# SMYD2 and an Antibody Fv: A Walk Along the Interface

The surface covered by this binder lies mostly on helices of SMYD2, an enzyme that attaches methyl groups to lysine side chains. It mixes two characters. Several glutamates give it negative charge, while valine, isoleucine and leucine side chains between them form greasy patches. A loop beside the helices adds a phenylalanine and a cysteine.

The target is SMYD2 from the bat *Myotis brandtii*, in the stretch shown here. The binder is an antibody Fv with a heavy chain (HC) and a light chain (LC). The structures and binding effects below are all computed, not measured, and however plausible, they remain predictions.

Target sequence: MCGHFPQDKAKVKIRKLNDPPKAEAIRDMVRYARNVIEEFRRAKHYKYILDSWGEFTCMSELLEICELSQEKMSSVFEDSNVYMLHMMYQAMGVCLYIQDWEGALRYGQKIIKPYR

Starting binder: VH: QVQLVQSGAEVKKPGSSVKVSCKASGGIYNLPKLGWVRQAPGQGLEWVGSVWIRVGVPNYARKFQGRVTITADKSSNIAYMELTSLRFEDTAVYYCARTRSYLSSSSRAHPYAVMDVWGQGTTVTVSS VL: QSALTQPPSASGSPGQSVTISCTGTYNDDGYYDYISWYQQHAGKVPKLMIFENSKRPSGVPDRFSGSKSGNTASLTVSGLQAEDEADYYCSSYVTSTYTFVFGGGTKLTVL

Modelled complex:
């Protein structure tokens, strides 16, 4: 029932702020990130057995969730943060599954960038 | 058949905030994605934003970024759209709508989405 | 530029056919590949009439048809009836940003 045509490489931004985020903002974003990871894990586990992440879940919607959550988290976390890397890894996996080789390469390059 | 029911009309002063609720007949957490659309008097439809309900991942139109928050509360099973720093031009009917993805039948299998079930709308009037 | 452009009004007599256009500004991503159409009677909520350029949801009469050629989508209402008098909006889902866009709307008048 779905597929995704991945587009914009510029969506992933390195966070550049002069002021560090406040402790409350960090705590709130950690709570958010943990919830996204848990719910995404459940959706991914059931994507072939259940249609029940609401009335539908497809791989393009999983990729949308990955990219939107990264954008939200990037307001607080740098790309090297463990939560950012986790969602990039998930996005790469979705891209590989749907045979979006360009997207998979793009995320693969982002994941290894902090180690170069 | 899913039905969406919204909270009642609101009259607000400039600079204040409004929070509109949206309930689904089987509970909001049975929906994957919910959109919000507004319509000012005599004007067209304008997308405000959406949220993936269970994961809590929102997306907002650029025009509303920073003033809108779209959420769902698991304990009450209700979705909300909150708009802050209200202006006179925010006077509109605000709709919630179920967002549904489809896979195109073209050779590229291109995804797309529509809003196929709409709430009755909530009139928000901003006046002094 | 992601606006969808519609004429502000259209009209026809009962039994005639009327076509409403929806033209997208081209961009590098082809954001407007798939157009949907919504009907809104005065004082009522919008209703999905056409999706994927030309498909009808269950319950929409076949006198409503859609097509797309290049950057212009069309909604055709044949056998025009008085109850077809409404506002019609085209819409698209922009996959590069995961956003919805609506056209400005067309008021269809049945003469």
């Amino acid at each position: 029932m779905c597929g995704h045509f991945p587009q914009d490489k510029a969506k992933v931004k390195i966070r550049k702020l002069n002021d560090p985020p406040k402790a409350e903002a960090i705590r709130d974003m950690v709570r958010y990130a943990r919830n996204v990871i848990e719910e995404f894990r459940r959706a991914k586990h059931y994507k072939y057995i259940l249609d029940s992440w609401g009335e539908f879940t497809c791989m393009s919607e999983l990729l949308e969730i990955c990219e939107l959550s990264q954008e939200k988290m990037s307001s607080v976390f740098e790309d090297s943060n463990v939560y950012m890397l986790h969602m990039m890894y998930q996005a790469m996996g979705v891209c590989l599954y749907i045979q979006d080789w360009e997207g998979a390469l793009r995320y693969g390059q982002k994941i290894i960038k902090p180690y170069r | 058949q899913v039905q969406l029911v919204q909270s009642g009309a609101e009259v607000k002063k400039p600079g204040s905030s409004v929070k509109v609720s949206c309930k689904a007949s089987g509970g909001i957490y049975n929906l994957p994605k919910l959109g919000w659309v507004r319509q000012a008097p005599g004007q067209g439809l304008e997308w405000v934003g959406s949220v993936w309900i269970r994961v809590g991942v929102p997306n907002y139109a650029r025009k509303f970024q920073g003033r809108v928050t779209i959420t769902a509360d698991k304990s009450s099973n209700i979705a909300y759209m909150e708009l802050t720093s209200l202006r006179f031009e925010d006077t509109a009917v605000y709709y919630c709508a179920r967002t549904r993805s489809y896979l195109s039948s073209s050779s590229r299998a291109h995804p797309y989405a529509v809003m196929d079930v709409w709430g009755q709308g909530t009139t928000v009037t901003v006046s002094s | 530029q992601s606006a969808l452009t519609q004429p502000p009004s259209a009209s026809g007599s009962p039994g005639q056919s009327v076509t409403i256009s929806c033209t997208g500004t081209y961009n590098d991503d082809g954001y407007y590949d798939y157009i949907s159409w919504y009907q809104q009677h005065a004082g009522k909520v919008p209703k999905l009439m056409i999706f994927e350029n030309s498909k009808r949801p269950s319950g929409v009469p076949d006198r409503f048809s859609g097509s797309k050629s290049g950057n212009t989508a069309s909604l055709t209402v044949s056998g025009l009836q008085a109850e077809d008098e409404a506002d019609y909006y085209c819409s698209s889902y922009v996959t590069s940003t995961y956003t919805f866009v609506f056209g400005g709307g067309t008021k269809l008048t049945v003469l």

Residues are numbered sequentially along each chain. Binder residues carry the label HC or LC; all others belong to SMYD2. At the start, HC Lys33 formed a salt bridge with Glu64, and LC Tyr93 hydrogen-bonded to the same glutamate. HC Val57 lay against Tyr32, Val36 and Leu68. Each mutant is compared with the parent, the best design up to that point.

## CDR-H3 beside Glu61

The first mutant carried HC L31Y/S101L/A109P. Its predicted binding was much weaker than the parent's. HC Ser101 had hydrogen-bonded to Glu61, whereas HC Leu31 had no steady contact and HC Ala109 only grazed Gly3. The mutant could not be placed reliably, so its new contacts are unknown. Leucine cannot replace serine's hydrogen bond, which may have contributed, but the three edits were not separated.

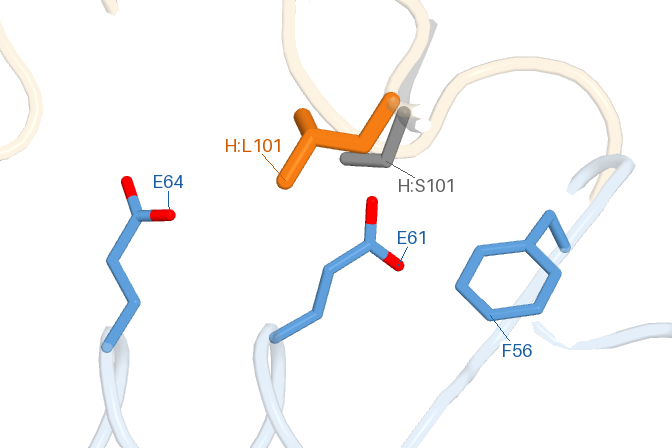
HC S101L in CDR-H3, with target Phe56, Glu61 and Glu64; the old side chain is gray, the new one orange and the target's residues blue. These views use one predicted model apiece and draw its polar contacts as dashes; the discussion ignores those that don't recur across predictions.

Next came HC L31N/S101T with LC S96L. Predicted binding was weaker, and the parent stayed. LC Ser96 had made only light contact with Gln7 and Asp8. Threonine keeps the hydroxyl group of serine, so losing that group cannot be the explanation here. With no dependable pose, the cause stays open.

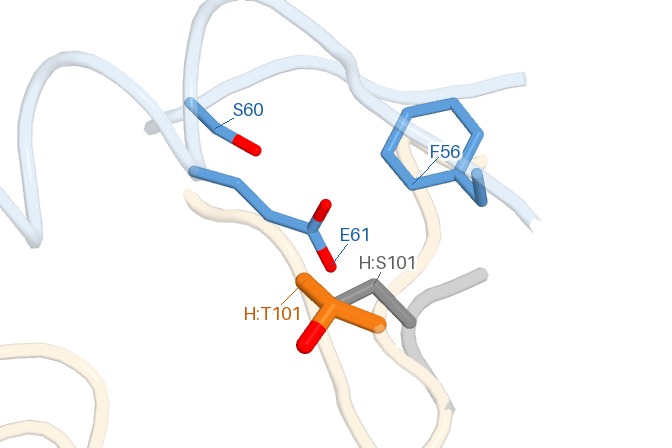
HC S101T in CDR-H3, with target Phe56, Ser60 and Glu61.

## CDR-H2 across the helices

HC W52F was tried alone, and predicted binding was stronger. HC Trp52 had rested on Glu61, Glu64 and Ile65 and hydrogen-bonded to Glu64. HC Phe52 kept all three neighbors but lost the hydrogen bond. Nearby, HC Val57 gained contact with Ile65, while LC Tyr98 lost its contact with Glu67. The smaller aromatic ring probably suits this spot well enough to outweigh the lost bond. Phe52 entered the parent.

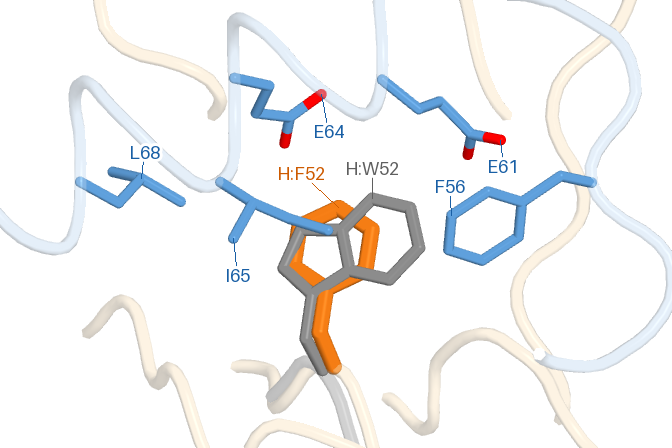
HC W52F in CDR-H2, with target Phe56, Glu61, Glu64, Ile65 and Leu68.

The mutant HC P32A/F52P had much weaker predicted binding. HC Pro32 had touched Gly54, but HC Ala32 found no steady partner. HC Pro52 merely brushed Ser60, in a different overall pose. Proline lacks the aromatic ring that had covered Glu61, Glu64 and Ile65, a likely part of the loss, although the edits came as a pair.

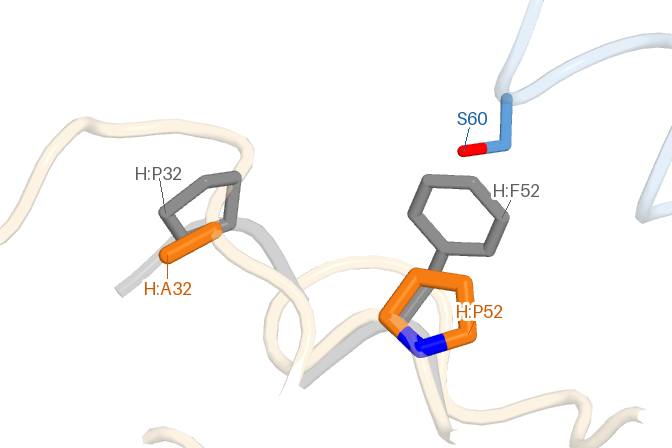
HC F52P and P32A, with target Ser60.

HC L31N/V57T was combined with LC Y93H. Again predicted binding was much weaker, and the pose changed. HC Val57 had contacted Tyr32, Ile65 and Leu68; HC Thr57 held nothing steadily. LC His93 likewise lost the hydrogen bond that LC Tyr93 had made to Glu64. At position 31, a faint contact with Trp53 and Gly54 gave way to an equally faint one with Glu64. Threonine's extra polarity may suit the greasy patch less well, but no single edit can be blamed.

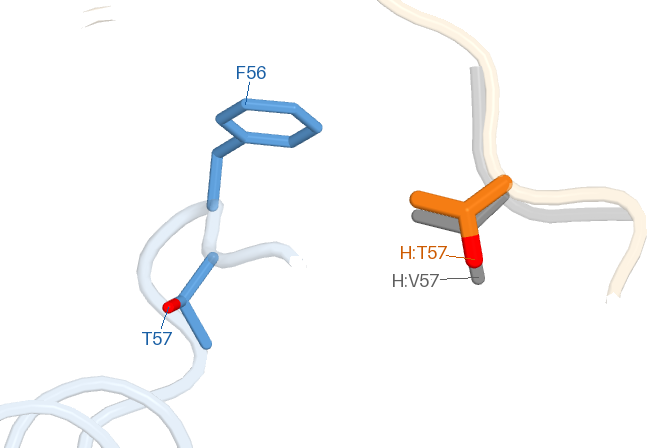
HC V57T in CDR-H2, with target Phe56 and Thr57.

HC V55N, a lone edit, made predicted binding much weaker. HC Val55 had used its backbone to hydrogen-bond to Asn35, while contacting Glu39, Trp53 and Ile65. The mutant had no trustworthy pose, so the fate of those contacts is unknown. A polar amide is probably a poor match for Trp53 and Ile65.

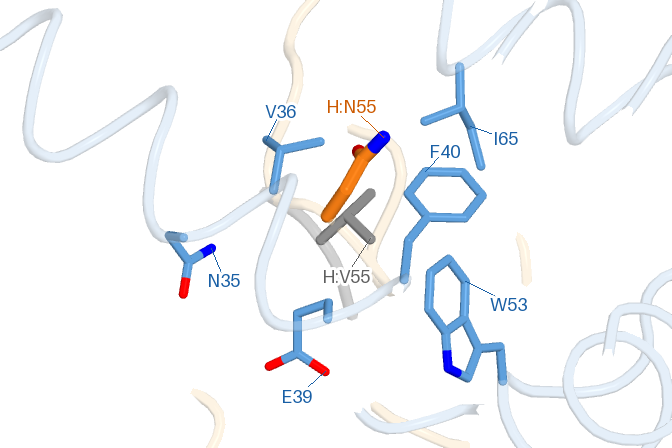
HC V55N in CDR-H2, with target Asn35, Val36, Glu39, Phe40, Trp53 and Ile65.

## Glu64 and its surroundings

HC Y102W/R108M was joined by LC Y93E, and predicted binding was much weaker. HC position 102 had no steady contact before or after. HC Met108 gained contact with Ile98, where HC Arg108 had held nothing steadily. LC Glu93, however, placed a negative charge near Glu64 in place of tyrosine's hydrogen bond. The pose shifted, and HC Val57 lost Tyr32. Repulsion between the two glutamates is a plausible cause, though not an isolated one.

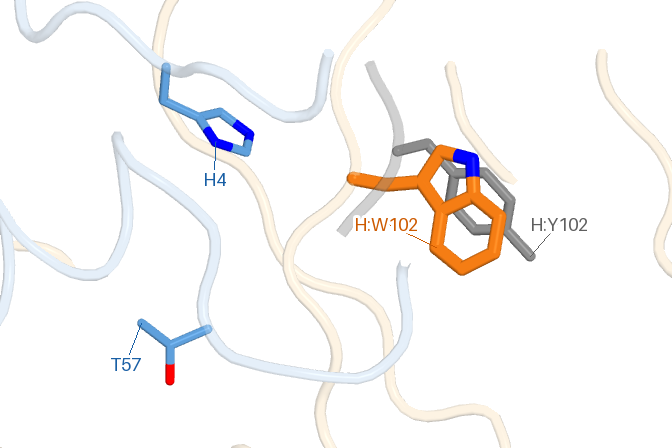
HC Y102W in CDR-H3, with target His4 and Thr57.

With HC P58T/P111Y, predicted binding was stronger. HC Pro111 had rested on Ser60; HC Tyr111 covered Ser60 and Glu61 and hydrogen-bonded to Glu64. HC Thr58 grazed Leu68, giving up proline's contact with Lys72. Tyrosine's larger, hydrogen-bonding side chain is the likelier source of the gain, but the pair was not split. Both edits joined the parent.

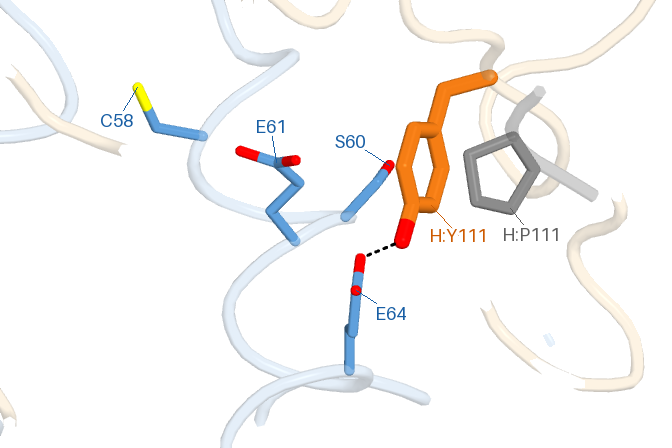
HC P111Y in CDR-H3, with target Cys58, Ser60, Glu61 and Glu64.

## Valines, tyrosines and the greasy patch

HC P32H/V55N came with LC Y98A, and predicted binding was much weaker. LC Tyr98 had contacted Glu64 and Leu68 and hydrogen-bonded to Glu67, a bond alanine's side chain cannot make. HC V55N had already done as badly alone in an earlier parent, so it may account for much of the loss. HC Pro32 had only skimmed Trp53. No reliable pose was available to settle the matter.

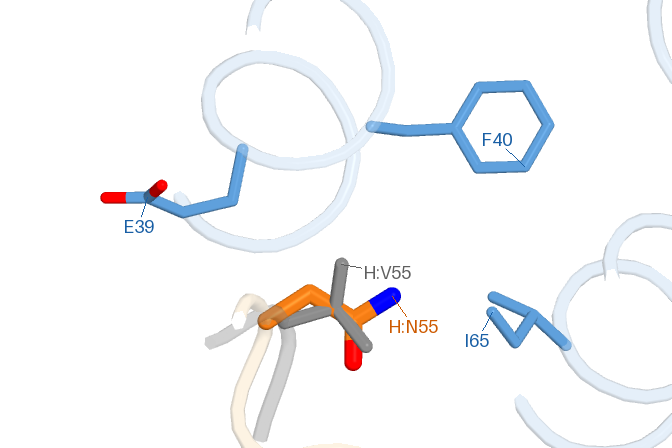
HC V55N in CDR-H2, with target Glu39, Phe40 and Ile65.

HC A109G/Y111I gave weaker predicted binding. HC Ile111 touched Ser60, Leu63 and Glu64 but lost tyrosine's hydrogen bond to Glu64. HC Ser101 exchanged its bond to Glu61 for bonds to Glu64 and, through its backbone, Ser60. HC Gly109 gave up a faint contact with Ile98. Isoleucine's inability to hydrogen-bond may explain the drop, since the contacts gained elsewhere did not make up for it.

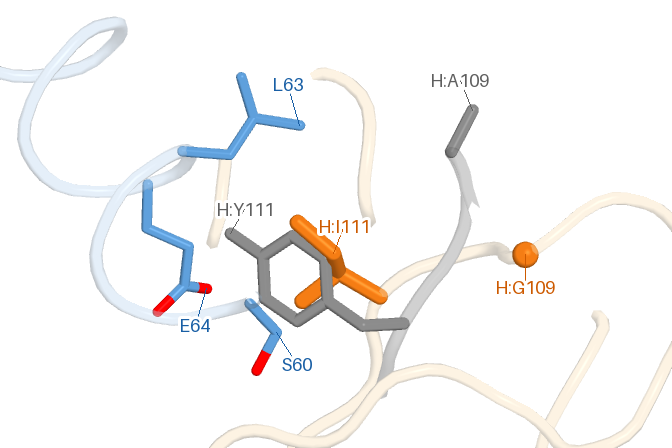
HC Y111I and A109G, with target Ser60, Leu63 and Glu64.

For HC V55T/V57E, predicted binding was weaker and the pose different. HC Thr55 hydrogen-bonded to Ser60, replacing the backbone bond to Asn35 and the contacts with Glu39 and Ile65. HC Glu57 left Val36, Ile65 and Leu68 for Cys58, with hydrogen bonds to Ser60 and to the backbone of Met59 and Ser60. A charged side chain probably sits poorly on the greasy patch, even when it finds new bonds elsewhere.

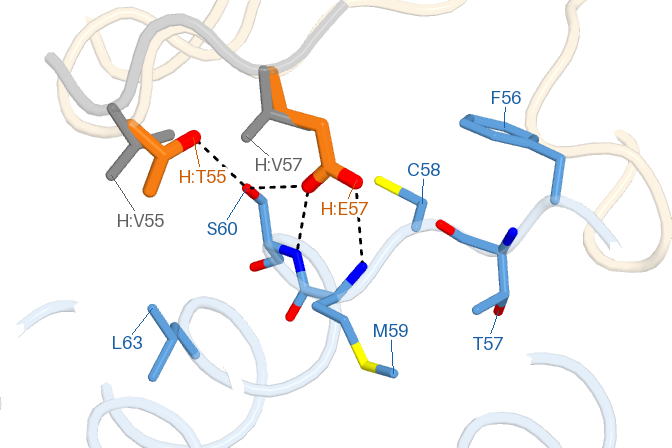
HC V57E and V55T, with target Phe56, Thr57, Cys58, Met59, Ser60 and Leu63.

HC V55W was tested alone, and predicted binding was much weaker. The parent's valine still had its backbone bond to Asn35 and its contacts with Glu39 and Ile65. The mutant's pose was unreliable, but tryptophan's bulk may simply be too great for this spot.

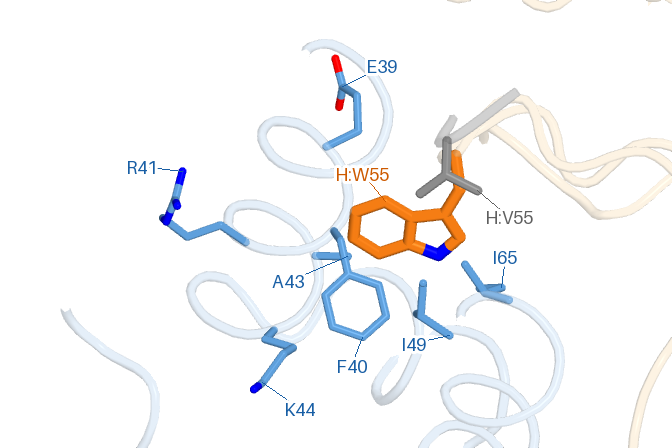
HC V55W in CDR-H2, with target Glu39, Phe40, Arg41, Ala43, Lys44, Ile49 and Ile65.

## From Ala43 to the Cys58 loop

With HC L31I/R54S/Y102G, predicted binding was stronger. HC Ile31 settled on Ala43, Lys47 and Ile65, where leucine had made no steady contact. HC Arg54 had paired with Glu39 but sat near the like-charged Arg42; HC Ser54 only grazed Glu39, and HC Lys74 took over the salt bridge. HC Gly102 lightly touched Phe56 and Cys58, and HC Ser101 and Tyr111 also reached Cys58. Less repulsion near Arg42 may have helped, but the contributions cannot be divided. All three edits were carried forward.

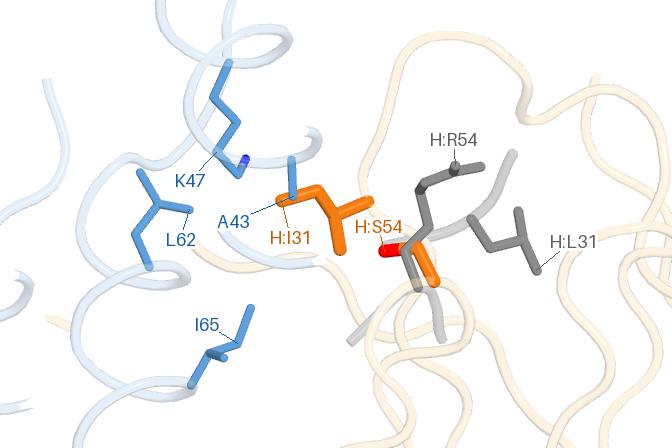
HC L31I and R54S, with target Ala43, Lys47, Leu62 and Ile65.

HC I31Y/S101N was paired with LC Y98K. Predicted binding was essentially unchanged, and the parent was kept. HC Tyr31 only skimmed Ala43, Tyr46 and Lys47. HC Asn101 kept a bond to Glu61, now through its backbone, and added bonds to Ser60 and Glu64. LC Lys98 exchanged tyrosine's hydrogen bond to Glu67 for a salt bridge. Gains and losses may have cancelled out.

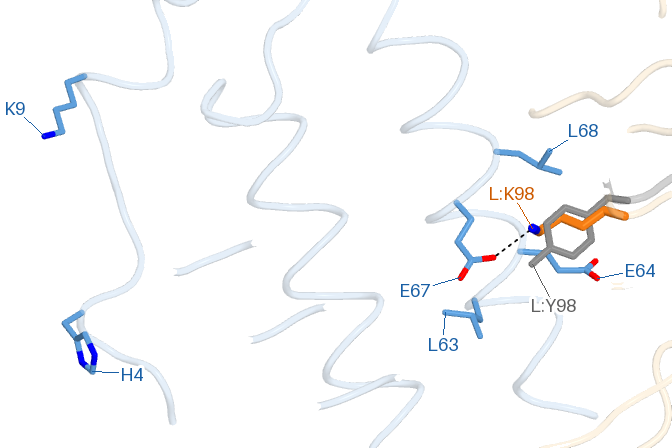
LC Y98K in CDR-L3, with target His4, Lys9, Leu63, Glu64, Glu67 and Leu68.

HC R100E/L103D gave stronger predicted binding, and both edits entered the parent. Yet neither new side chain did much directly: HC Glu100 had no steady contact, and HC Asp103 merely grazed Phe56 and Cys58. Instead, HC Tyr111 regained close contact with Glu61 and Glu64, and LC Tyr93 pressed against Glu64. Why these edits should bring that about is not clear from the contacts.

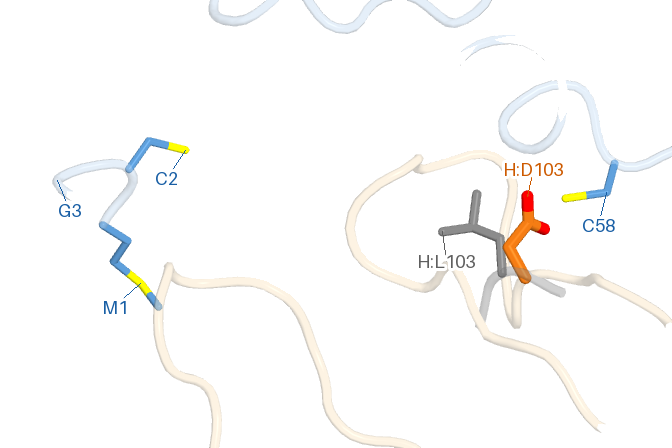
HC L103D in CDR-H3, with target Met1, Cys2, Gly3 and Cys58.

## Glu64 and the helix patch revisited

LC Y93R was a single edit, and predicted binding was weaker. LC Arg93 formed a salt bridge with Glu64, but tyrosine's hydrogen bond and close contact there were gone. HC Lys74, Ser101 and Tyr111 also lost contacts, with Glu39, Cys58 and Glu61 respectively. Opposite charge alone apparently does not replace what the aromatic tyrosine offered.

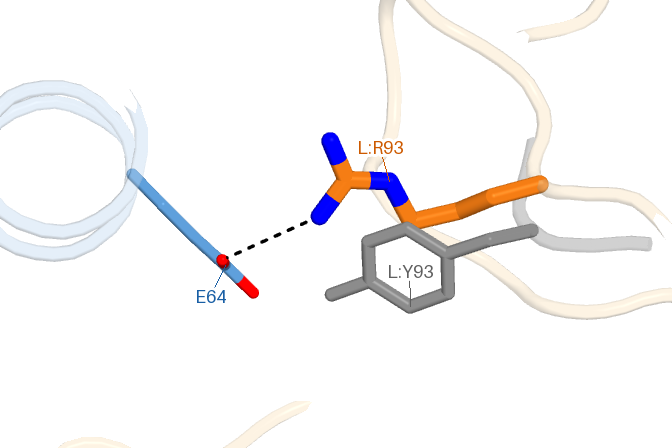
LC Y93R in CDR-L3, with target Glu64.

HC F52I/V57I made predicted binding much weaker. HC Ile52 kept Glu64 and Ile65 but lost Glu61. HC Ile57 kept valine's neighbors, Val36, Ile65 and Leu68, and added Ser69. The pose shifted, however, costing HC Val55 its backbone bond to Asn35 and HC Arg108 its contact with Leu63. Loss of the aromatic ring at position 52 is a reasonable suspect, but the pair leaves this unproven.

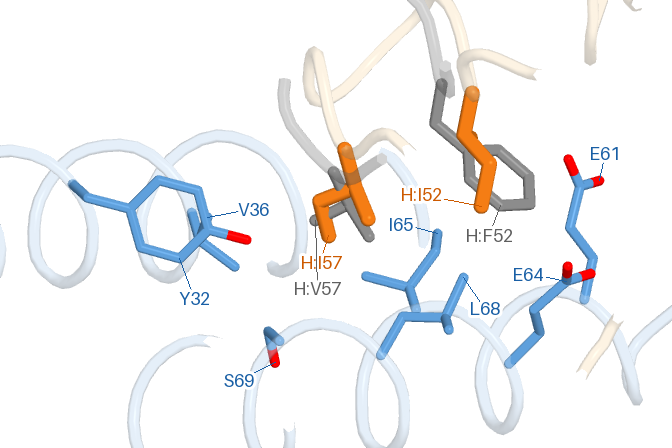
HC V57I and F52I, with target Tyr32, Val36, Glu61, Glu64, Ile65, Leu68 and Ser69.

## The final complex

The best design was therefore the parent completed by HC R100E/L103D. Its predicted binding was much stronger than the starting binder's. It carries HC L31I, W52F, R54S, P58T, R100E, Y102G, L103D and P111Y; its light chain is unchanged.

Final binder: VH: QVQLVQSGAEVKKPGSSVKVSCKASGGIYNIPKLGWVRQAPGQGLEWVGSVFISVGVTNYARKFQGRVTITADKSSNIAYMELTSLRFEDTAVYYCARTESGDSSSSRAHYYAVMDVWGQGTTVTVSS VL: QSALTQPPSASGSPGQSVTISCTGTYNDDGYYDYISWYQQHAGKVPKLMIFENSKRPSGVPDRFSGSKSGNTASLTVSGLQAEDEADYYCSSYVTSTYTFVFGGGTKLTVL

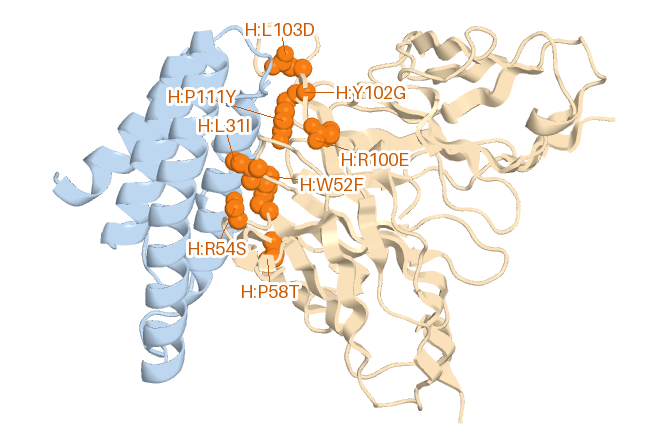
The whole final complex, with SMYD2 in pale blue, the binder in pale orange and the side chains that differ from the start as orange spheres.

## What this surface wants from a binder

The predictions favor an aromatic side chain at HC 52, over Glu61, Glu64 and Ile65. Phenylalanine did better than tryptophan in a direct comparison; proline and isoleucine fared badly, though only alongside other edits.

HC 55 favors valine. Asparagine and tryptophan each failed alone, so both polarity and bulk look risky. Valine also looks best at HC 57, against Val36, Ile65 and Leu68. Threonine, glutamate and isoleucine all appeared in weaker mutants, but never alone.

Around Glu64, tyrosine is favored at LC 93, and arginine was weaker in isolation. Glutamate there risks repulsion. Tyrosine also looks useful at HC 111, where it can combine contact with a hydrogen bond. HC Lys33 keeps its salt bridge with Glu64 in the final model, but it was never varied.

Other positions seem more flexible. HC 101 suits a small polar residue, with serine kept and asparagine tolerated in a combination, although threonine appeared in a weaker one. LC 98 can apparently bond to Glu67 as tyrosine or lysine. HC 31 may benefit from isoleucine near Ala43 and Lys47. The acidic edits at HC 100 and 103 came with a gain that the contacts do not explain, so they are weak grounds for a general rule.